Designing a nanobody against a Herbaspirillum RND transporter

A methionine on a loop, long, flexible and greasy, marks this site on an RND transporter from Herbaspirillum aquaticum. More methionines lie on a neighboring strand, and the binder is a nanobody that rests against them.

Target sequence: MTDGSTLVAAPQTLVANEHGGDMVQGEVLEVDRDFAKVIIKHHALVGLGMPAMTMAFSVPDTAVLDSLQAGAHIKFLAQIAPHGLAIAKIELVRD

Starting nanobody: EVQLVESGGGLVQAGGSLRLSCVASGIGASVNYAAWYRQPPGNERDWVATILGGATYYADSVKGRFTVSRDNAKNTLYLQMNSLEPEDTATYYCWDILRKIWGQGTLVTVSS

A model of the two together, with the target as the first chain:
């Protein structure tokens, strides 16, 4: 099921424990739909102690992955997952 | 209470190598989710590298030269630093991501 404005990553029920705190702005540079990954140039992930940079995130929720495309400006919540960082929540930024 | 203690810093010539250690101790201590930072003299603390379980991430300035690893049996995080340059001179800190705890730092000085 696709929710165009707000996407909740249900498999990431770890959301409350180890995430970046607040939603973080970023620009989607690349979407790898086959491997369910997205490359984002993002602002600092303060809660995780990581600076503004470009990096890959896992997107295990298919509805979230389908809502993303290169060039999109987003706000997202990063969360620690077993194999790195994943997107727990996402909002498209219209401006 | 968890404590982090860095060691292995020192004076090294440009082009040289050093291996830093960060030992975590205390009840519940772990290095599974940890990071290395460095603070050059007179500057802010900069992110160097992060380990999140099985994944590692590096700042562009150190990628290819620095490697993070860990020994969970010893609760020890390592930073292998190769091809050191004078701009790598800094106090290096390890940081526990989950507990938000810093070590006391170990000084690395790279001479030209």
């Amino acid at each position: 099921m696709t929710d165009g404005s707000t996407l909740v990553a249900a498999p990431q029920t770890l959301v409350a424990n180890e995430h970046g705190g607040d939603m973080v702005q970023g620009e989607v540079l690349e979407v790898d739909r086959d491997f369910a990954k997205v490359i984002i140039k993002h602002h600092a992930l303060v809660g995780l102690g990581m600076p503004a940079m470009t990096m890959a995130f896992s997107v295990p929720d298919t509805a979230v992955l389908d809502s993303l495309q290169a060039g999109a400006h987003i706000k997202f919540l990063a969360q620690i997952a077993p194999h790195g960082l994943a997107i727990a929540k996402i909002e498209l930024v219209r401006d | 209470e968890v404590q982090l203690v860095e060691s292995g810093g020192g004076l090294v010539q440009a082009g040289g190598s050093l291996r830093l250690s960060c030992v975590a101790s205390g009840i519940g201590a772990s290095v599974n989710y940890a990071a290395w930072y460095r603070q050059p003299p007179g500057n802010e603390r900069d992110w160097v590298a992060t380990i999140l379980g099985g994944a590692t991430y590096y700042a562009d300035s150190v990628k290819g030269r620095f490697t993070v690893s860990r020994d969970n049996a010893k609760n020890t995080l390592y930073l292998q630093m190769n091809s050191l340059e004078p701009e790598d001179t800094a106090t290096y800190y390890c940081w526990d991501i989950l507990r938000k705890i810093w070590g006391q730092g170990t000084l690395v000085t790279v001479s030209s």

Every structure and outcome here is a model's prediction, with no experiment behind it. Numbering runs sequentially along each chain rather than by an antibody scheme.

At the start, the binder's framework Trp47 lies against target Met50, Pro51 and Met53. In CDR2, Leu52 meets target Leu85, and Tyr57 meets Met50 and Met55. CDR1's Tyr33 rests on target Ile80, and CDR3's Trp95 covers Leu48 and Gly49. Binder Tyr37 and Lys100 hydrogen-bond to the target backbone at Gly49 and Gly47, respectively. Each variant is built on, and compared with, the best design so far, the incumbent.

1. What happens when G28L/G53N gives side chains to two glycines? The calculation favors the variant, which becomes the incumbent. CDR1 position 28 makes no lasting contact before or after, while Asn53 in CDR2 newly brushes target Pro82. So light a touch explains little, and either substitution may be responsible.

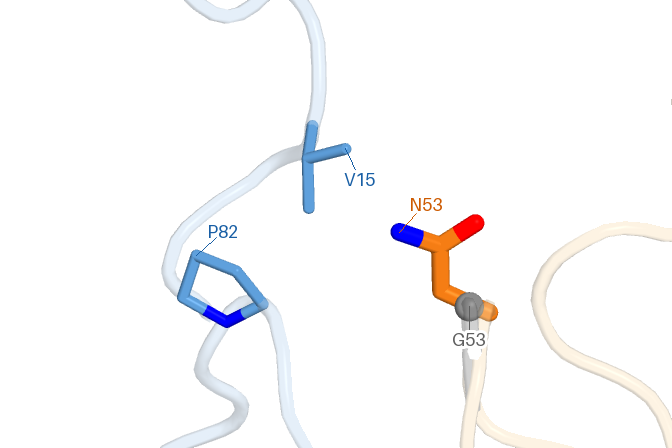
G53N beside target Val15 and Pro82, with the old side chain gray, the new one orange and target residues blue. Throughout, dashed lines are the polar contacts of just the one model drawn; the description keeps to bonds found in a majority of the models.

2. How does T50W/I97L fare, in CDR2 and CDR3? It is strongly disfavored. Thr50 only grazed target Met50, whereas Trp50 presses on Gly49 and Met50, and Leu97 adds Ile80 to the Leu48 contact of Ile97. But the binder moves. Despite gains at its Tyr33 and Leu52, its Trp47 and Tyr57 leave target Met50, and Trp95 leaves Leu48. The bulky indole plausibly displaces better-placed neighbors.

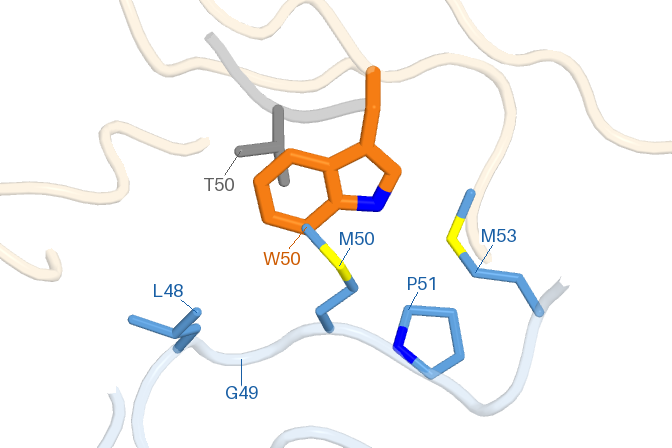
T50W with target Leu48, Gly49, Met50, Pro51 and Met53.

3. What about Y57L/L98G, which shrinks two side chains? This too is heavily disfavored, and no reliable binding arrangement emerges. Tyr57 lay across target Met50 and Met55, and CDR3's Leu98 against Glu18. Aromatic rings pair well with methionine, so losing the ring may matter, though glycine also strips away a side chain.

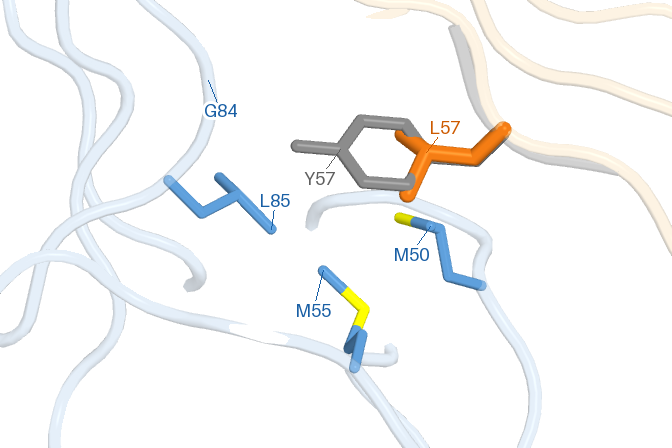
Y57L laid onto the earlier design's pose, with target Met50, Met55 and Leu85.

4. Where does Y33H/Y57Q lead? The calculation disfavors it sharply and cannot place the binder with confidence. The tyrosines rested on target Ile80 and the methionines, and smaller, more polar replacements probably suit those greasy surfaces less well.

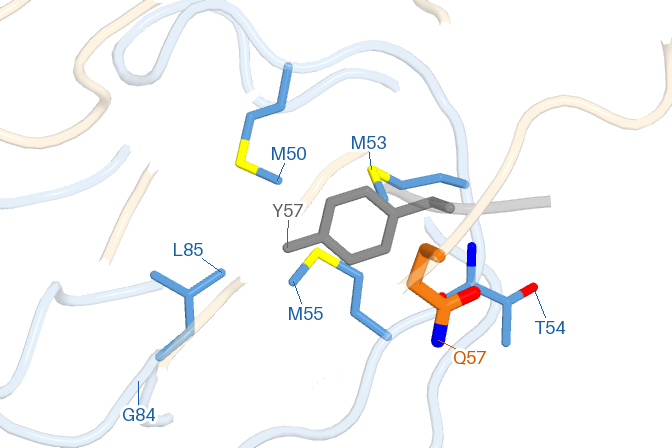
Y57Q with target Met50, Met53, Met55 and Leu85.

5. And Y33V/K100T, in CDR1 and CDR3? The variant is disfavored. Val33 only skims target Ile80, where tyrosine sat firmly, and Thr100 loses lysine's hydrogen bond to the target's Gly47 backbone. Both replacements seem too short for these contacts.

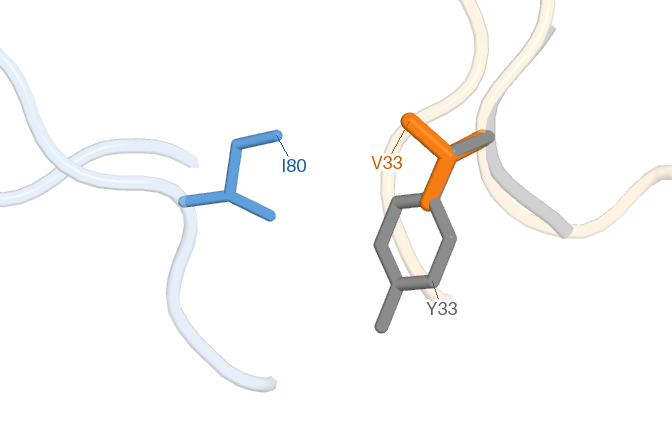
Y33V beside target Ile80, with the old binder laid onto the new pose.

6. What does L52G/Y57F do to CDR2? It is disfavored by a wide margin, with no dependable docking. Phenylalanine keeps the ring that met the target methionines, but glycine removes the side chain that met Leu85. That gap is a likely cost, though the missing hydroxyl may contribute.

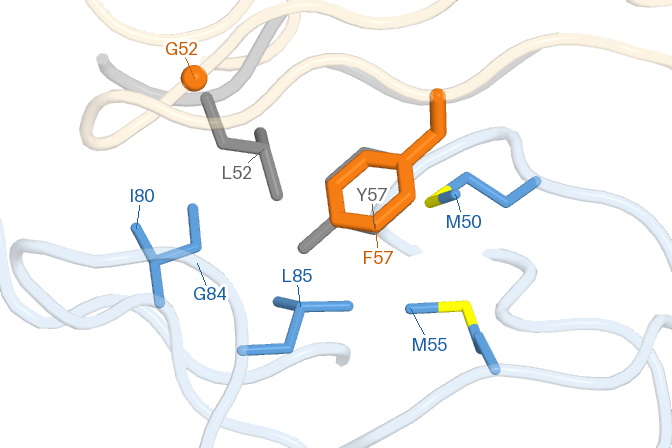
L52G/Y57F laid onto the earlier design's pose, with target Met50, Met55, Ile80 and Leu85.

7. Do the same positions respond differently to L52M/Y57L? The calculation again strongly disfavors the change and leaves the binder's placement uncertain. Both residues facing the target's Leu85 and methionines stay hydrophobic, which suggests that shape matters as well as greasiness.

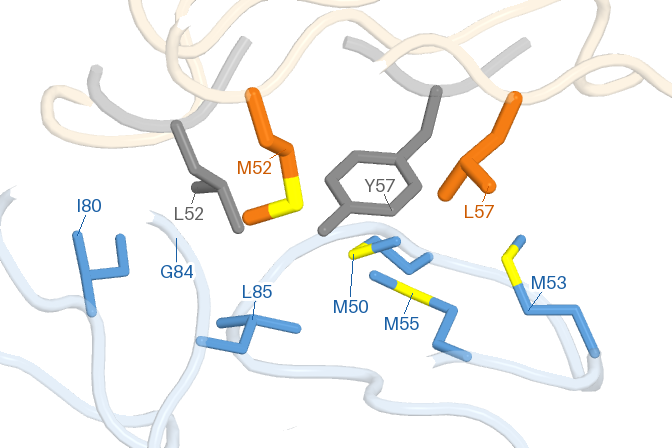
L52M/Y57L with target Met50, Met55, Ile80 and Leu85.

8. What comes of L52I/G54E, also in CDR2? It is favored and takes over as incumbent. Leu52 met only target Leu85, but Ile52, branched nearer its backbone, also reaches Ile80 and Gly84. Glu54 brushes target His83 as well as the Pro82 that glycine grazed. Binder Asn53 now rests on Pro82 and hydrogen-bonds to the Ala81 backbone, while Tyr57 gains Leu85. CDR2 appears to fit this target loop more closely.

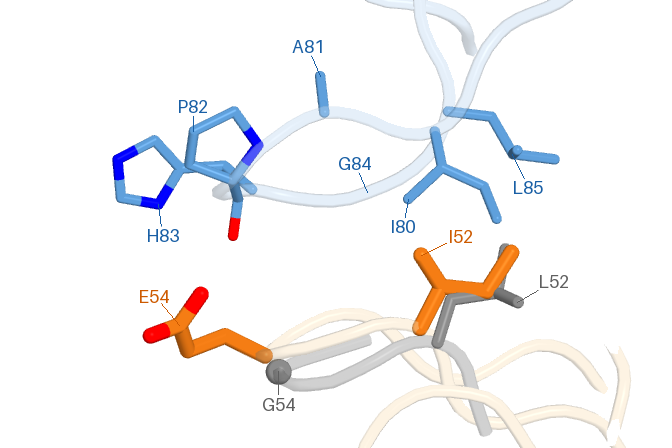
L52I/G54E along the target stretch from Ile80 to Leu85.

9. How is T50S/A55Y received? The calculation weighs heavily against it, finding no trustworthy arrangement. Binder Thr50 lightly touched target Met50, and Ala55 skimmed His83 and Gly84. Tyrosine may crowd that loop, but such faint contacts do not settle the cause.

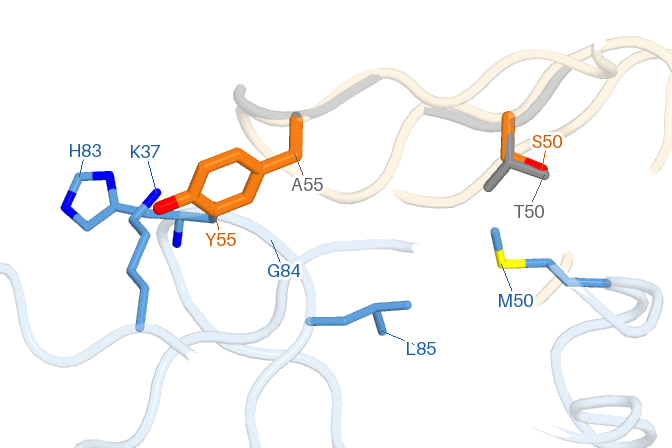
T50S/A55Y laid onto the earlier design's pose, with target Lys37, Met50, His83 and Gly84.

10. What follows from the conservative pair Y57F/L98I? The variant is disfavored. Phe57 keeps target Met50, Met55 and Leu85, but lacks the hydrogen bond that the incumbent's Tyr57 makes to the Leu85 backbone. Position 98 trades a faint touch on target Ile80 for contact with Glu18. The lost hydroxyl is the likelier cost.

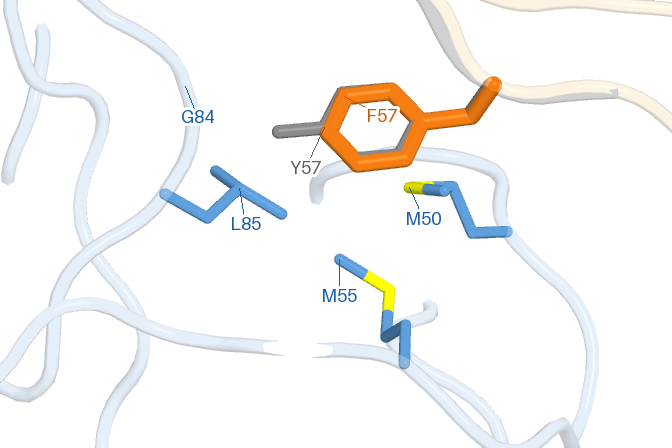
Y57F with target Met50, Met55 and Leu85, the old binder laid onto the new pose.

11. Suppose I52L/N53G restores two starting residues? The calculation disfavors the reversal. Leu52 retains target Leu85 but gives up Ile80 and Gly84. Gly53 loses asparagine's contact with target Pro82 and its hydrogen bonds to the Ala81 and Pro82 backbone. Together, isoleucine and asparagine seem to secure this loop.

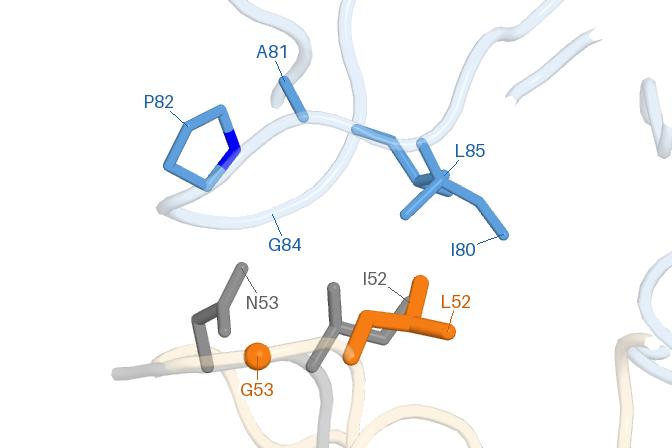
I52L/N53G with target Ile80, Ala81, Pro82, Gly84 and Leu85.

12. What is the effect of I52T/W95L? It is strongly disfavored, and the model settles on no convincing complex. Threonine puts a hydroxyl where isoleucine met target Ile80 and Leu85, and leucine replaces the broad CDR3 ring over Leu48 and Gly49. Either could undermine a nonpolar contact.

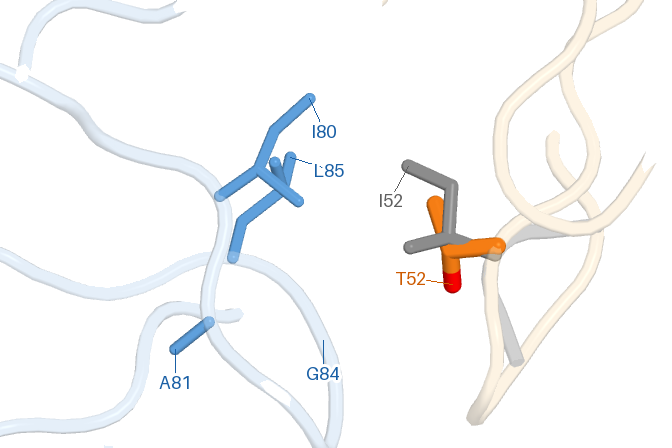
I52T with target Ile80, Ala81, Gly84 and Leu85.

13. How does Y33N/N53R compare? The calculation is essentially indifferent, and the incumbent stays. Asn33 still meets target Ile80, so a ring is not required for that contact. Arg53 forfeits the backbone hydrogen bonds but lies against target Ile80 and Pro82, and binder Leu98 closes on Ile80. Added packing may offset the lost bonds.

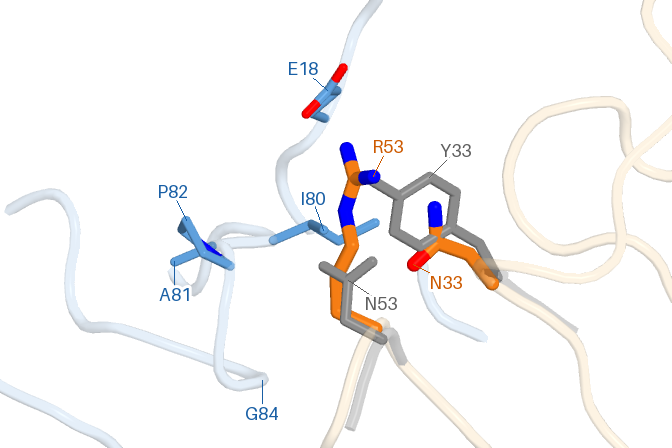
Y33N/N53R with target Glu18, Ile80, Ala81 and Pro82.

14. What does trimming with I52V/L98S bring? A disfavored variant results. Val52 keeps isoleucine's partners, target Ile80, Gly84 and Leu85, while Ser98 loses leucine's slight touch on Ile80. The binder shifts, and its Asn53 loses the bond to the target's Pro82 backbone. Smaller side chains may seat it less snugly.

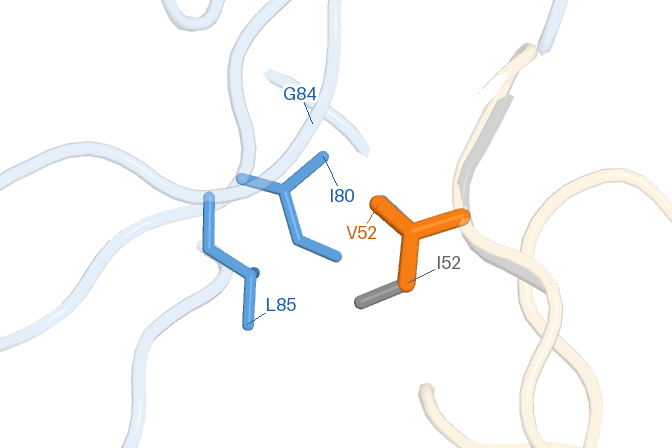
I52V with target Ile80, Gly84 and Leu85, the old binder laid onto the new pose.

15. And two histidines in CDR2, I52H/Y58H? They are greatly disfavored, leaving the docking unresolved. Tyr58 only grazed target Met53, so suspicion falls more on position 52, where a flat, polar ring replaces the aliphatic group against target Ile80, Gly84 and Leu85.

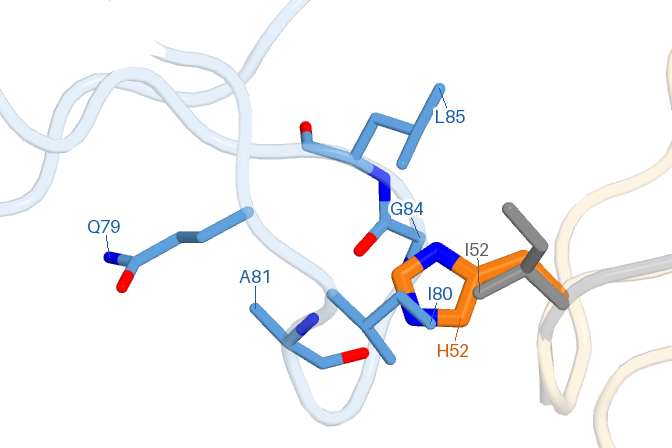
I52H laid onto the earlier design's pose, with target Ile80, Gly84 and Leu85.

16. What does the calculation make of Y33F/L98P? It disfavors the pair. Phe33 preserves the contact with target Ile80, while Pro98 brushes Leu14 instead of Ile80, and binder Asn53 loses its bond to the Pro82 backbone. Proline may constrain CDR3 awkwardly, though its effect is not isolated.

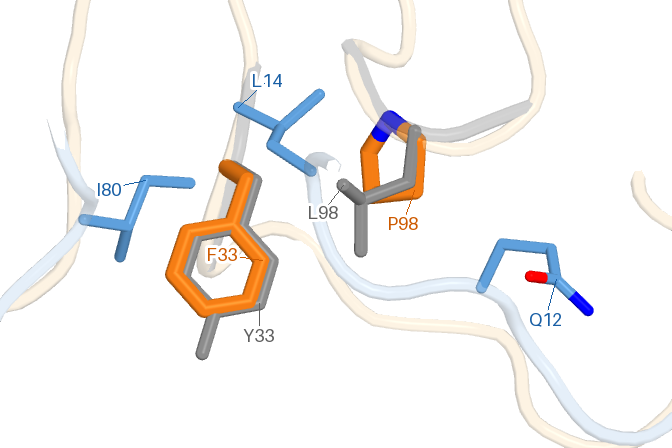
Y33F/L98P with target Gln12, Leu14 and Ile80, the old binder laid onto the new pose.

17. What happens with Y33R/I97V? The variant is favored and becomes the incumbent. Arg33 keeps tyrosine's contact with target Ile80 and adds a salt bridge to Glu18, while Val97, like isoleucine, rests on Leu48. Binder Glu54 settles against target His83 and forms a backbone-to-backbone hydrogen bond with Pro82, as Asn53 loses its own bond there. Arginine's greasy stem and charged tip offer a plausible explanation, although valine may share the credit.

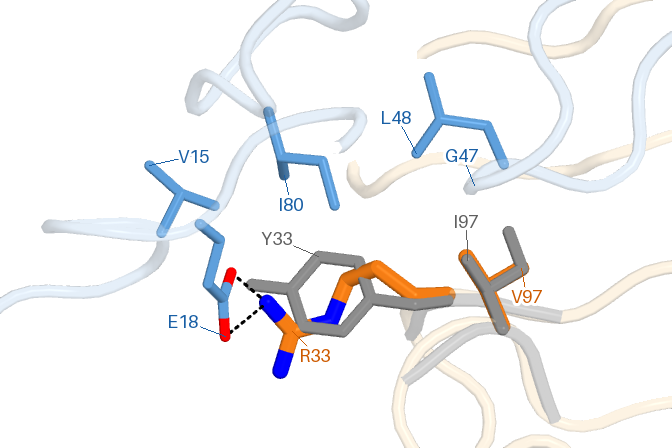
Y33R/I97V with target Val15, Glu18, Gly47, Leu48 and Ile80.

The best design carries G28L/Y33R/L52I/G53N/G54E/I97V. The calculation strongly favors it over the start and is confident of its interface.

Final nanobody: EVQLVESGGGLVQAGGSLRLSCVASGILASVNRAAWYRQPPGNERDWVATIINEATYYADSVKGRFTVSRDNAKNTLYLQMNSLEPEDTATYYCWDVLRKIWGQGTLVTVSS

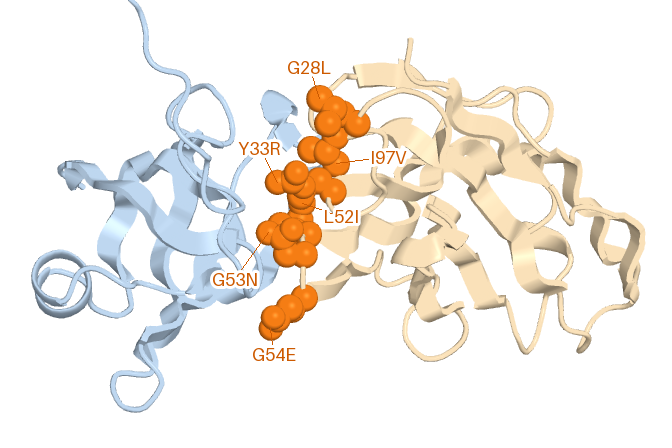
The final complex, target pale blue and binder pale orange, with side chains that differ from the start as orange spheres.

What does this target want? Substitutions came in pairs, so single-position preferences are inferences. The predictions favor aromatic cover for its nonpolar surface: binder Trp47 and Tyr57 on the methionines, Tyr57's hydroxyl at the Leu85 backbone, and Trp95 over Leu48 and Gly49. They favor isoleucine at binder position 52 against target Ile80, Gly84 and Leu85, with polar Asn53 and Glu54 along Ala81 to His83. Position 33 does best with a long, positive side chain reaching both target Ile80 and Glu18. Aliphatic residues suit binder positions 97 and 98, and Tyr37 and Lys100 supply hydrogen bonds to the target backbone. The predictions argue against replacing Tyr57, making position 52 tiny or polar, adding bulk at binder positions 50 or 55, and shortening Trp95, Leu98 or Lys100.